# Swaps in an antibody Fv against a nuclear transport factor 2 family protein

The target was a nuclear transport factor 2 family protein from Bacillaceae.

Target sequence: MSNLRVEHAKSWFHDVFGSGDLDRLDEIAIAEVKIETAGRHLVGKQEFIGFLEWYRSTFTDSQWELHDIITGDGKVVIRYTGTSIYAGGWLDLPAREEPVKETGVLIFAYNRDLISKVWCELSDLEVYSDLGGLAHMKNAES

Starting Fv, with the heavy and light chains each numbered sequentially: VH: QVQLQQSGADLVRPGASVKLSCTASGFKITDDLIHWVKQRPEQGLEWIGRIDPEAGNKKYAPKFQDKATLTADTSSNTAYLQLSSLTSEDTAVYYCGRDYDLDSWGQGTTLTVSS VL: DIVMTQSQKLMSTSVGDRVSITCKASQIISRGVAWYQQKPGQSPKPLIYLASNRFTGVPDRFTGSGSGTDFTLTINNVQSDDLADYFCLQYHNTLRTFGAGTKLELK

Co-folded model of the target and the binder:
């Protein structure tokens, strides 16, 4: 039971985000799955798929390294590092060739071993800064 | 000790509207989905729709989009099914159900539409 | 709409038999399939979730199986208390649909 929940959480990274595998998404999450990320509340697979398509087109060649995997109180918590190529289109920041690094923690809740809710706490400000976002904001204000 | 307690039987005239209730105990309706299901006498089960009281999102089967309205009152822990423009085809038992896989059912409310 | 077809409207059986009730989806779906038992004058009672898992308190003689389009509820060692209507439900997507039901009766 806990092994299956961990397996589904790993598939969230590798299969769903890594490969865009929507059939696997159907196997690991309920239709009304809720995702809370960066102040957004995505309700249901269709809203999530829209976000996923945007993410994968914006951050290409994503590779995921899963570090801590913690289970308890019916949840799985994964601390991770992601690396990808930023293809442009986020907050008017220009694309670049050097990889960008993201770190974060995802908390997965379940309904009968299917993912029902995901809380995402990730290093968005550090990614934005690494992509030149603070300098970009200064120039836009002038 | 999850329970869904539905309102009592109702007899209404054609063309009227009715509002059926489903009160939860043992859980908060903001934690789950609440579904509504119709069963005409000696017939199968028809899914009407569901509401997510936390997010306020609703989904209706196409057949019921112009017939049914789902609402919830989180302060009273109660979900509602409103049926409009009633006809004899609306005579049925109406059930509420909990969660993604309807793992708990109310006792049903018998609605009779008679001239 | 995903149509769930229970082609067997009525099945006759004997106590002690093994019975399989089928439900066919109009397209390939996930294992988001549930089964319910209903006796006259009662609410449906949950039996199976996610195609093959029993709800709490359901006897071991009820088993669910299947994937893709073909799903089956099997009742081993049928007892008189098992005589009821049986419905499948798909919850693969947000638009739930029930099968039309299969009535199980004694020969």
């Amino acid at each position: 039971m806990s092994n299956l929940r961990v397996e589904h959480a790993k598939s969230w990274f590798h299969d769903v985000f890594g490969s865009g595998d929507l059939d696997r998404l159907d196997e690991i999450a309920i239709a009304e799955v809720k995702i809370e990320t960066a102040g957004r509340h995505l309700v249901g697979k269709q809203e999530f798929i829209g976000f996923l398509e945007w993410y994968r087109s914006t951050f290409t060649d994503s590779q995921w390294e899963l570090h801590d995997i913690i289970t308890g109180d019916g949840k799985v918590v994964i601390r991770y590092t992601g690396t990808s190529i930023y293809a442009g289109g986020w907050l008017d920041l220009p694309a670049r060739e050097e990889p960008v690094k993201e770190t974060g923690v995802l908390i997965f809740a379940y309904n009968r071993d299917l993912i029902s809710k995901v809380w995402c706490e990730l290093s968005d400000l550090e990614v934005y800064s690494d992509l030149g976002g603070l300098a970009h904001m200064k120039n836009a204000e002038s | 000790q999850v329970q869904l307690q539905q309102s009592g039987a109702d007899l209404v005239r054609p063309g009227a509207s009715v509002k059926l209730s489903c009160t939860a105990s043992g859980f908060k309706i903001t934690d789950d989905l609440i579904h509504w299901v119709k069963q005409r006498p000696e017939q199968g089960l028809e899914w009407i729709g569901r509401i997510d009281p936390e997010a306020g999102n609703k989904k209706y089967a196409p057949k019921f989009q112009d017939k049914a309205t789902l609402t919830a009152d989180t302060s009273s822990n109660t979900a509602y099914l409103q049926l409009s423009s009633l006809t004899s085809e609306d005579t049925a038992v109406y059930y509420c159900g909990r969660d993604y896989d309807l793992d708990s059912w109310g006792q049903g409310t018998t609605l009779t539409v008679s001239s | 709409d995903i149509v769930m077809t229970q082609s067997q409207k009525l099945m006759s059986t004997s106590v002690g038999d093994r019975v399989s009730i089928t439900c066919k989806a109009s397209q390939i779906i996930s294992r988001g399939v549930a089964w319910y038992q209903q006796k006259p004058g009662q609410s449906p009672k949950p039996l199976i979730y996610l195609a093959s898992n029993r709800f709490t308190g359901v006897p071991d003689r009820f088993t669910g199986s299947g994937s893709g389009t073909d799903f089956t509820l099997t009742i081993n060692n049928v007892q008189s208390d098992d005589l009821a209507d049986y419905f499948c439900l798909q919850y693969h997507n947000t638009l739930r649909t029930f099968g039309a039901g299969t009535k199980l009766e004694l020969k």

All structures here were predicted, and every verdict on binding came from scoring their interfaces rather than from measurement.

Trial 1. The starting design received heavy Y100F and light Y91I/T94E. Heavy Y100, in CDR-H3, had rested against target I30, E32 and N111. In CDR-L3, light Y91 had grazed target A31, and light T94 had lain against target A31 and E32. Predicted affinity rose, and the variant became the running best. Heavy F100 kept target I30 and N111 and traded E32 for R112, while light I91 stayed marginal. Light E94 kept the threonine's contacts despite bringing a like charge near target E32, and some packing by heavy R50, heavy A55 and light L50 was lost. A ring without a hydroxyl may have suited the surface around target I30, but no single swap could be credited.

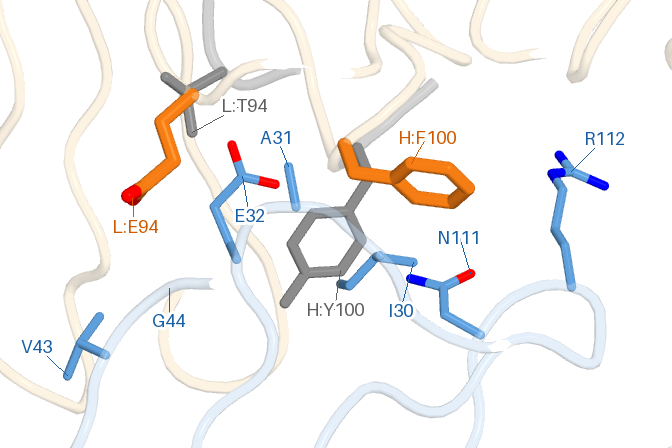
Heavy Y100F and light T94E near target I30, A31, E32, N111 and R112, with old side chains gray, new ones orange and target residues blue. Only one of the repeated predictions is pictured each time, with dashes for its possible hydrogen bonds; a bond that most other predictions lack is treated as absent in the text.

Trial 2. Heavy D52E lengthened a CDR-H2 acid that had formed a salt bridge with target K34. The variant was inferior to the running best by the score. Heavy E52 kept that bridge, but heavy E54 lost its own to target K117, and light Y49 and H92 came away from target R112 and D26, respectively. The extra methylene may have shifted the Fv at a cost that new contacts, including one between light S30 and target D23, did not repay.

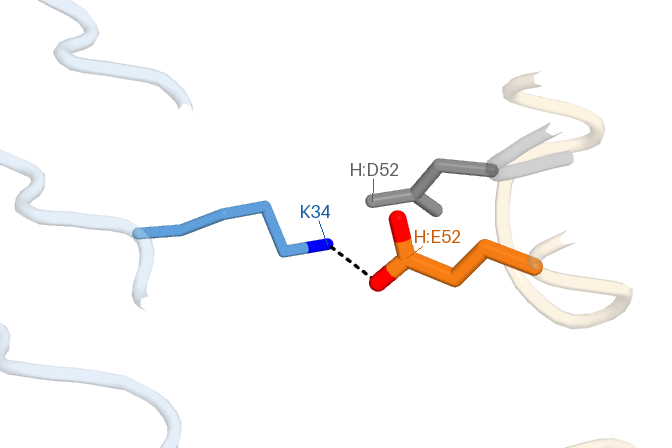
Heavy D52E beside target K34.

Trial 3. Heavy L33I/N57S was combined with light Y49K. Heavy L33 in CDR-H1 had touched target E32, heavy N57 in CDR-H2 had touched target V43, and the framework residue light Y49 had leaned on target R112. The modelled interaction got much weaker. Heavy I33 still met target E32, but heavy S57 had no lasting contact, and light K49 put a positive charge beside target R112, which also lost contact with heavy F100. Repulsion and lost packing were plausible causes, though their shares were unknown.

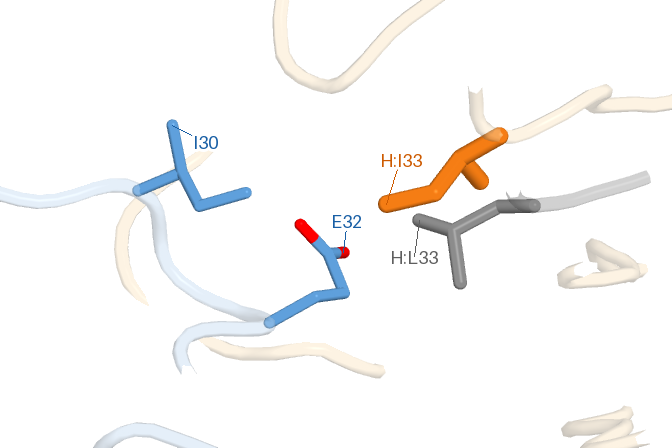
Heavy L33I with target I30 and E32.

Trial 4. Heavy F100Y restored the tyrosine, alongside light I91L/H92F. Heavy F100 had contacted target I30, N111 and R112, light I91 had brushed target A31, and light H92 had sat against target D26. By the model, this variant was less likely to bind. Heavy Y100 touched target L114 in place of R112, while the new light residues kept the old partners. The returning hydroxyl or a nonpolar ring beside the acidic target D26 could have been responsible.

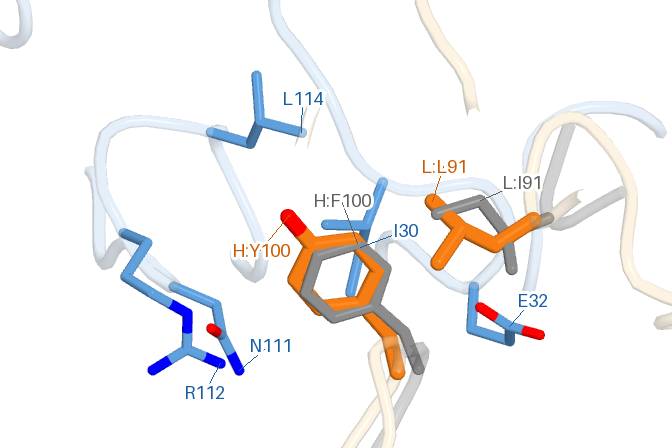
Heavy F100Y and light I91L with target I30, E32, N111, R112 and L114.

Trial 5. Heavy D101E altered a CDR-H3 residue that had been salt-bridged to target R112. Predicted affinity stayed about the same, and the swap was not kept. Heavy E101 made the same bridge, which suggested that this position could accommodate an acid of either length.

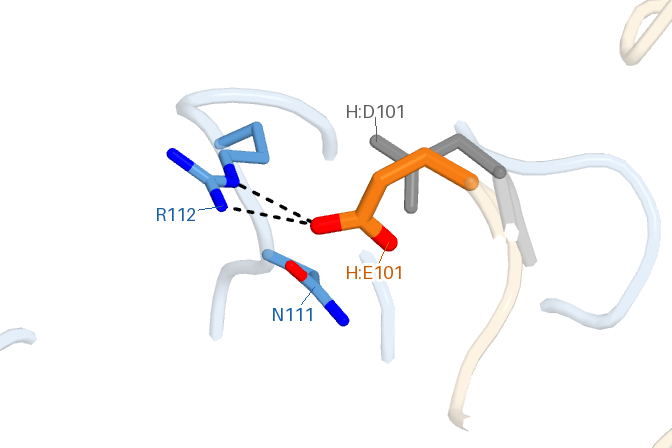
Heavy D101E near target N111 and R112.

Trial 6. Light Y49Q replaced the framework tyrosine that had lain against target R112. This weakened the modelled interaction. Light Q49 only skimmed the arginine, which also lost its contact with heavy F100 while gaining packing from heavy D103. An aromatic ring offers arginine a broad face to rest on, and its removal would fit both this result and that of trial 3.

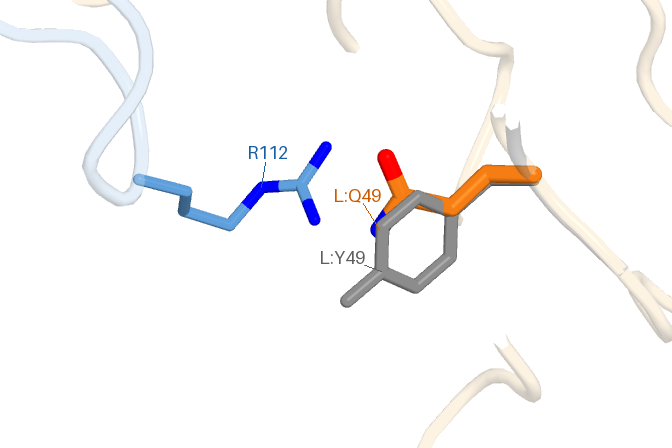
Light Y49Q beside target R112, with the old binder laid onto the new pose.

Trial 7. Heavy R50T/F100K was paired with light R96F. Heavy R50 in CDR-H2 had been in slight contact with target E32, and light R96 in CDR-L3 had formed a salt bridge with it. Heavy F100 had covered target I30, N111 and R112. Predicted affinity fell sharply. The model could not place the Fv reliably, so new contacts could not be read. Removing positive charge around target E32 and adding it near target R112 were both possible causes.

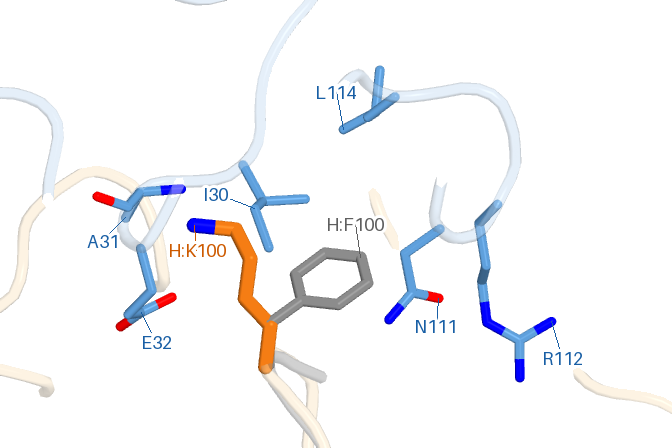
Heavy F100K near target I30, E32, N111 and R112, with the variant laid onto the earlier design's pose.

Trial 8. The swaps were heavy F100W/D103E and light R96N. Heavy F100 had sat against target I30, N111 and R112, while salt bridges had joined heavy D103 to target R112 and light R96 to target E32. The result was far inferior by the score, and its binding position was uncertain. As in trial 7, the light R96 bridge had been removed, although the bulkier ring or longer acid in CDR-H3 might also have fitted poorly.

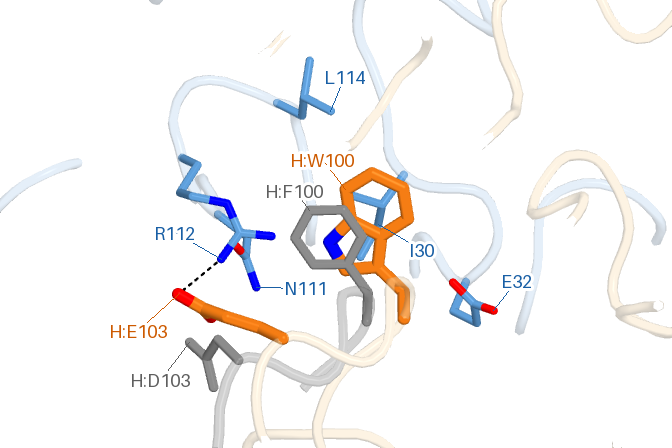
Heavy F100W/D103E with target I30, E32, N111, R112 and L114.

Trial 9. Heavy D52N/F100G came with light F55I in CDR-L2. Heavy D52 had paired with target K34, heavy F100 had touched target I30, N111 and R112, and light F55 had also met target R112. The model rated this variant much less likely to bind and gave no trustworthy arrangement of the complex. The swaps neutralized an acid and removed aromatic surface around target R112, and glycine may also have loosened CDR-H3. These effects could not be separated.

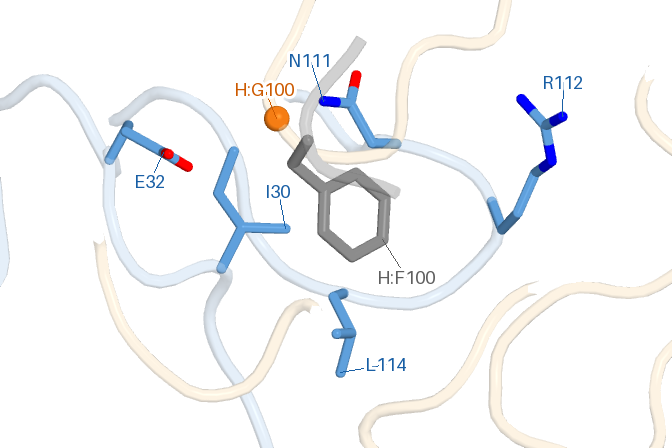
Heavy F100G with target I30, E32, N111, R112 and L114.

Trial 10. Heavy L33Y was joined by light H92Y/E94N. Heavy L33 had contacted target E32, light H92 had contacted target D26, and light E94 had lain against target A31 and the similarly charged E32. The modelled interaction became far weaker, with no dependable pose to inspect. The larger tyrosines may have crowded the interface, and any relief from removing the acid near target E32 was not enough to compensate.

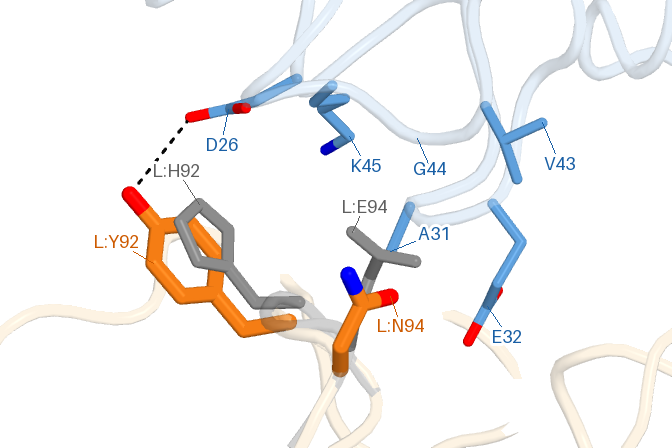
Light H92Y/E94N near target D26, A31, E32 and K45.

Trial 11. Heavy L33F was tried with light S30R/E94T. Heavy L33 had rested on target E32, light S30 in CDR-L1 had grazed target D26 and E27, and light E94 had touched target A31 and E32. A large fall in predicted affinity followed. Heavy F33 reached target K34 as well as E32, and light T94 kept only a faint contact with target E32. Light R30 lay along target L22, D23 and D26 and formed salt bridges with the aspartates. These mostly favorable-looking contacts did not explain the size of the loss.

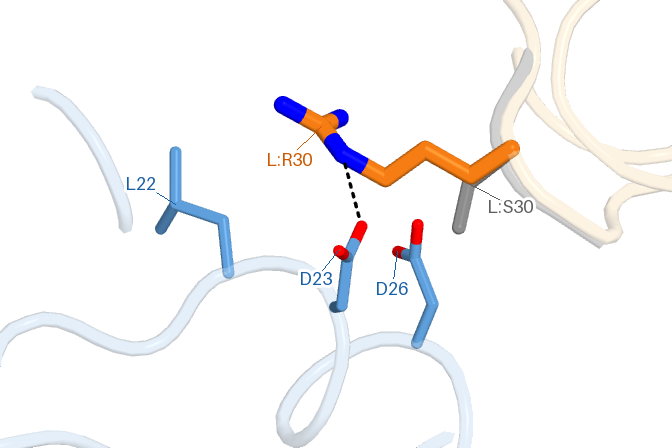
Light S30R with target L22, D23 and D26, with the old binder laid onto the new pose.

Trial 12. Light H92N changed only the CDR-L3 histidine that had sat against target D26. The variant was superior by the score and became the running best, retaining the swaps from trial 1. Light N92 still touched target D26 and now hydrogen-bonded to it and to target K45, with a backbone hydrogen bond to K45 as well. Light S30 settled against target D26, while light E94 stopped packing against target E32. The small amide, able both to donate and to accept hydrogen bonds, probably suited this pair of oppositely charged target residues.

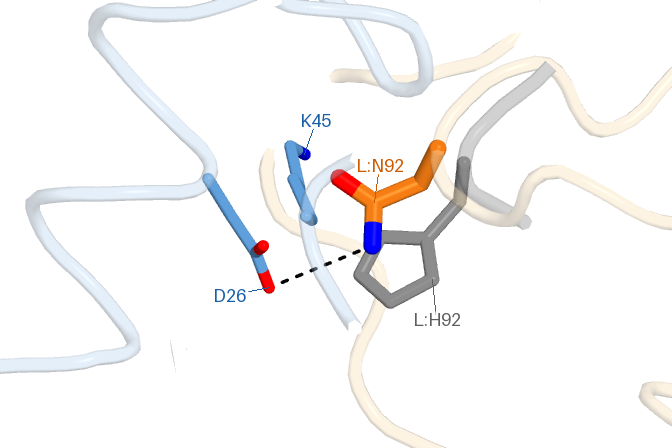
Light H92N with target D26 and K45.

Trial 13. Heavy A55L/D99N and light S30K were made on the new running best. Heavy A55 in CDR-H2 had lacked a stable contact, heavy D99 in CDR-H3 had made a hydrogen bond to target N111 and a salt bridge to target R112, and light S30 had touched target D26. The modelled interaction was essentially unchanged, and none of the swaps was carried forward. Heavy L55 reached target H41, heavy N99 kept only the hydrogen bond, and light K30 bridged to target D23 while still touching D26. Heavy R50 lost a salt bridge to target E32, and light N92 lost a hydrogen bond to target K45. Gains and losses may have cancelled.

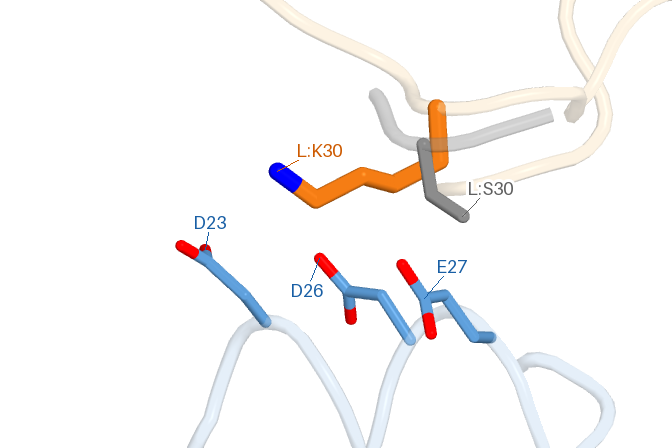
Light S30K near target D23, D26 and E27.

Trial 14. Heavy A55L was next combined with light S30K/N93S. Heavy A55 had had no regular partner, light S30 had rested on target D26, and light N93 in CDR-L3 had brushed target A31. Predicted affinity fell. Heavy L55 met target K34, light K30 formed a salt bridge with target D23, and light S93 remained peripheral. Light N92 lost its hydrogen bond and packing with target D26, and heavy N57 left target V43. The disturbance at light N92 was a plausible cause, though this trial did not isolate it.

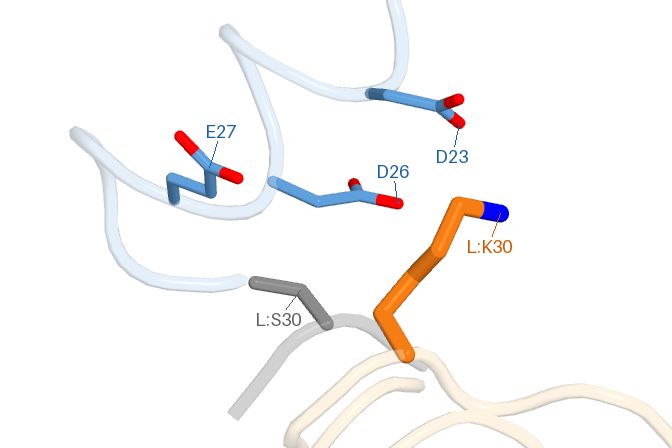
Light S30K shown with target D23, D26 and E27.

Trial 15. Light N92L replaced the asparagine that had hydrogen-bonded to target D26 and K45. The model judged the variant less likely to bind. Light L92 still touched target D26, but the hydrogen bonds were gone, as was the packing of light S30 against that residue. Since leucine is roughly similar in shape but nonpolar, the result suggested that the amide's polar contacts were what mattered here.

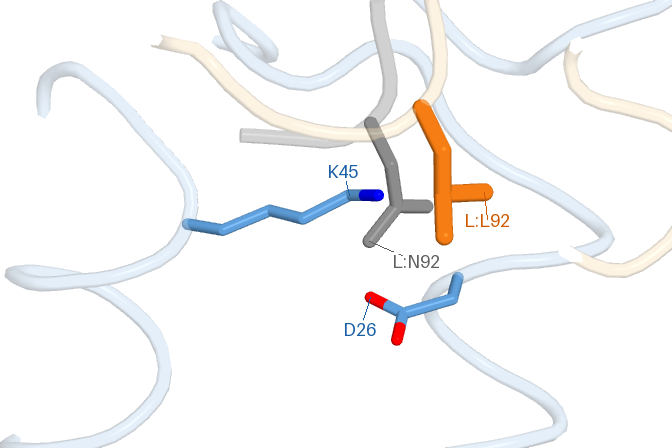
Light N92L with target D26 and K45.

Trial 16. Light S30K was tested alone, replacing the serine that had lain against target D26. By the score, it was inferior to the running best. Light K30 made salt bridges with target D23 and D26, but light N92 lost its hold on target D26 and its backbone hydrogen bond with target K45. The lysine seemed to compete with light N92, whose bonding also suffered in trials 13 and 14. The accompanying swaps in trial 13 may have offset that cost.

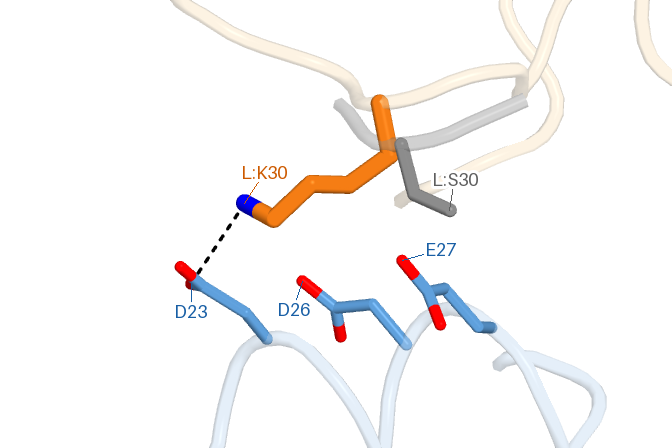
Light S30K beside target D23, D26 and E27.

Trial 17. Heavy A55L was tested alone, enlarging a residue that had made no persistent contact with the target. Predicted affinity held about level, and the running best stayed in place. Heavy L55 touched target K34 while heavy N57 lost target V43, apparently an even exchange.

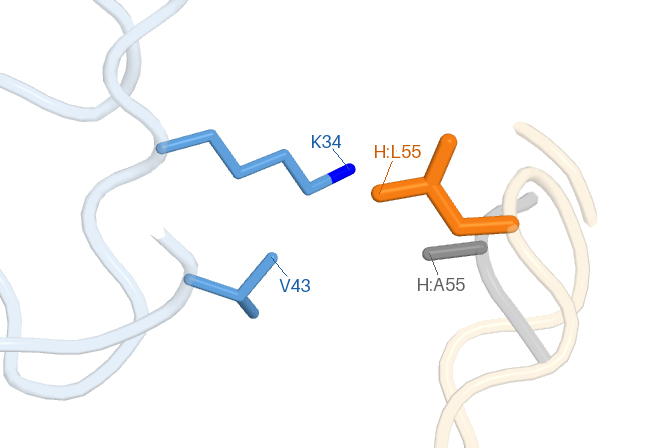
Heavy A55L near target K34 and V43.

The best design overall came from trial 12 and carried heavy Y100F and light Y91I/H92N/T94E. It was far superior to the starting design by the score, and its interface was predicted with confidence.

Final sequence: VH: QVQLQQSGADLVRPGASVKLSCTASGFKITDDLIHWVKQRPEQGLEWIGRIDPEAGNKKYAPKFQDKATLTADTSSNTAYLQLSSLTSEDTAVYYCGRDFDLDSWGQGTTLTVSS VL: DIVMTQSQKLMSTSVGDRVSITCKASQIISRGVAWYQQKPGQSPKPLIYLASNRFTGVPDRFTGSGSGTDFTLTINNVQSDDLADYFCLQINNELRTFGAGTKLELK

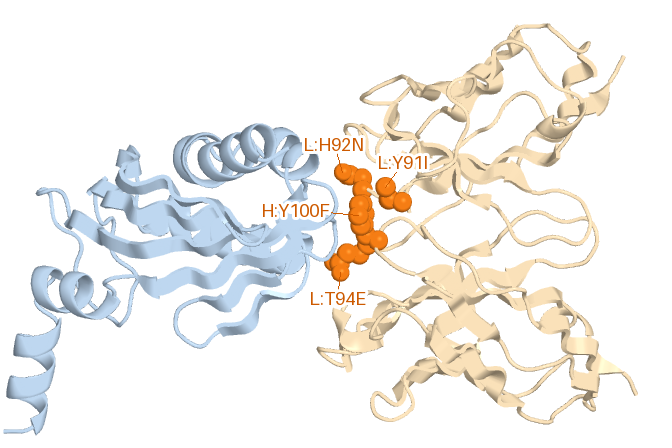
The whole final complex, with the target pale blue, the binder pale orange and the side chains that differ from the start as orange spheres.

The predictions favored a binder that met this target's exposed charges with opposite ones. Heavy D99, D101 and D103 paired with target R112, heavy R50 and light R96 with target E32, and heavy D52 and E54 with target K34, with heavy E54 also reaching target K117. The shorter acid was preferred at heavy 52, whereas either length served at heavy 101. Matching was imperfect, since the final design tolerated light E94 near target E32 and heavy R98 near target R112.

The clearest modelled preferences beyond charge were for asparagine at light 92, bonding to target D26 and K45, and for tyrosine at light 49, lying against target R112. Serine was preferred to lysine at light 30. Phenylalanine at heavy 100, over target I30 and N111, and leucine at heavy 33, against target E32, also appeared suitable, though only combined swaps supported them. The predictions argued against a nonpolar residue at light 92 and against long basic residues at light 30, even when these added salt bridges. Less directly, they argued against aromatic rings at heavy 33, new positive charge beside target R112 and removal of light R96.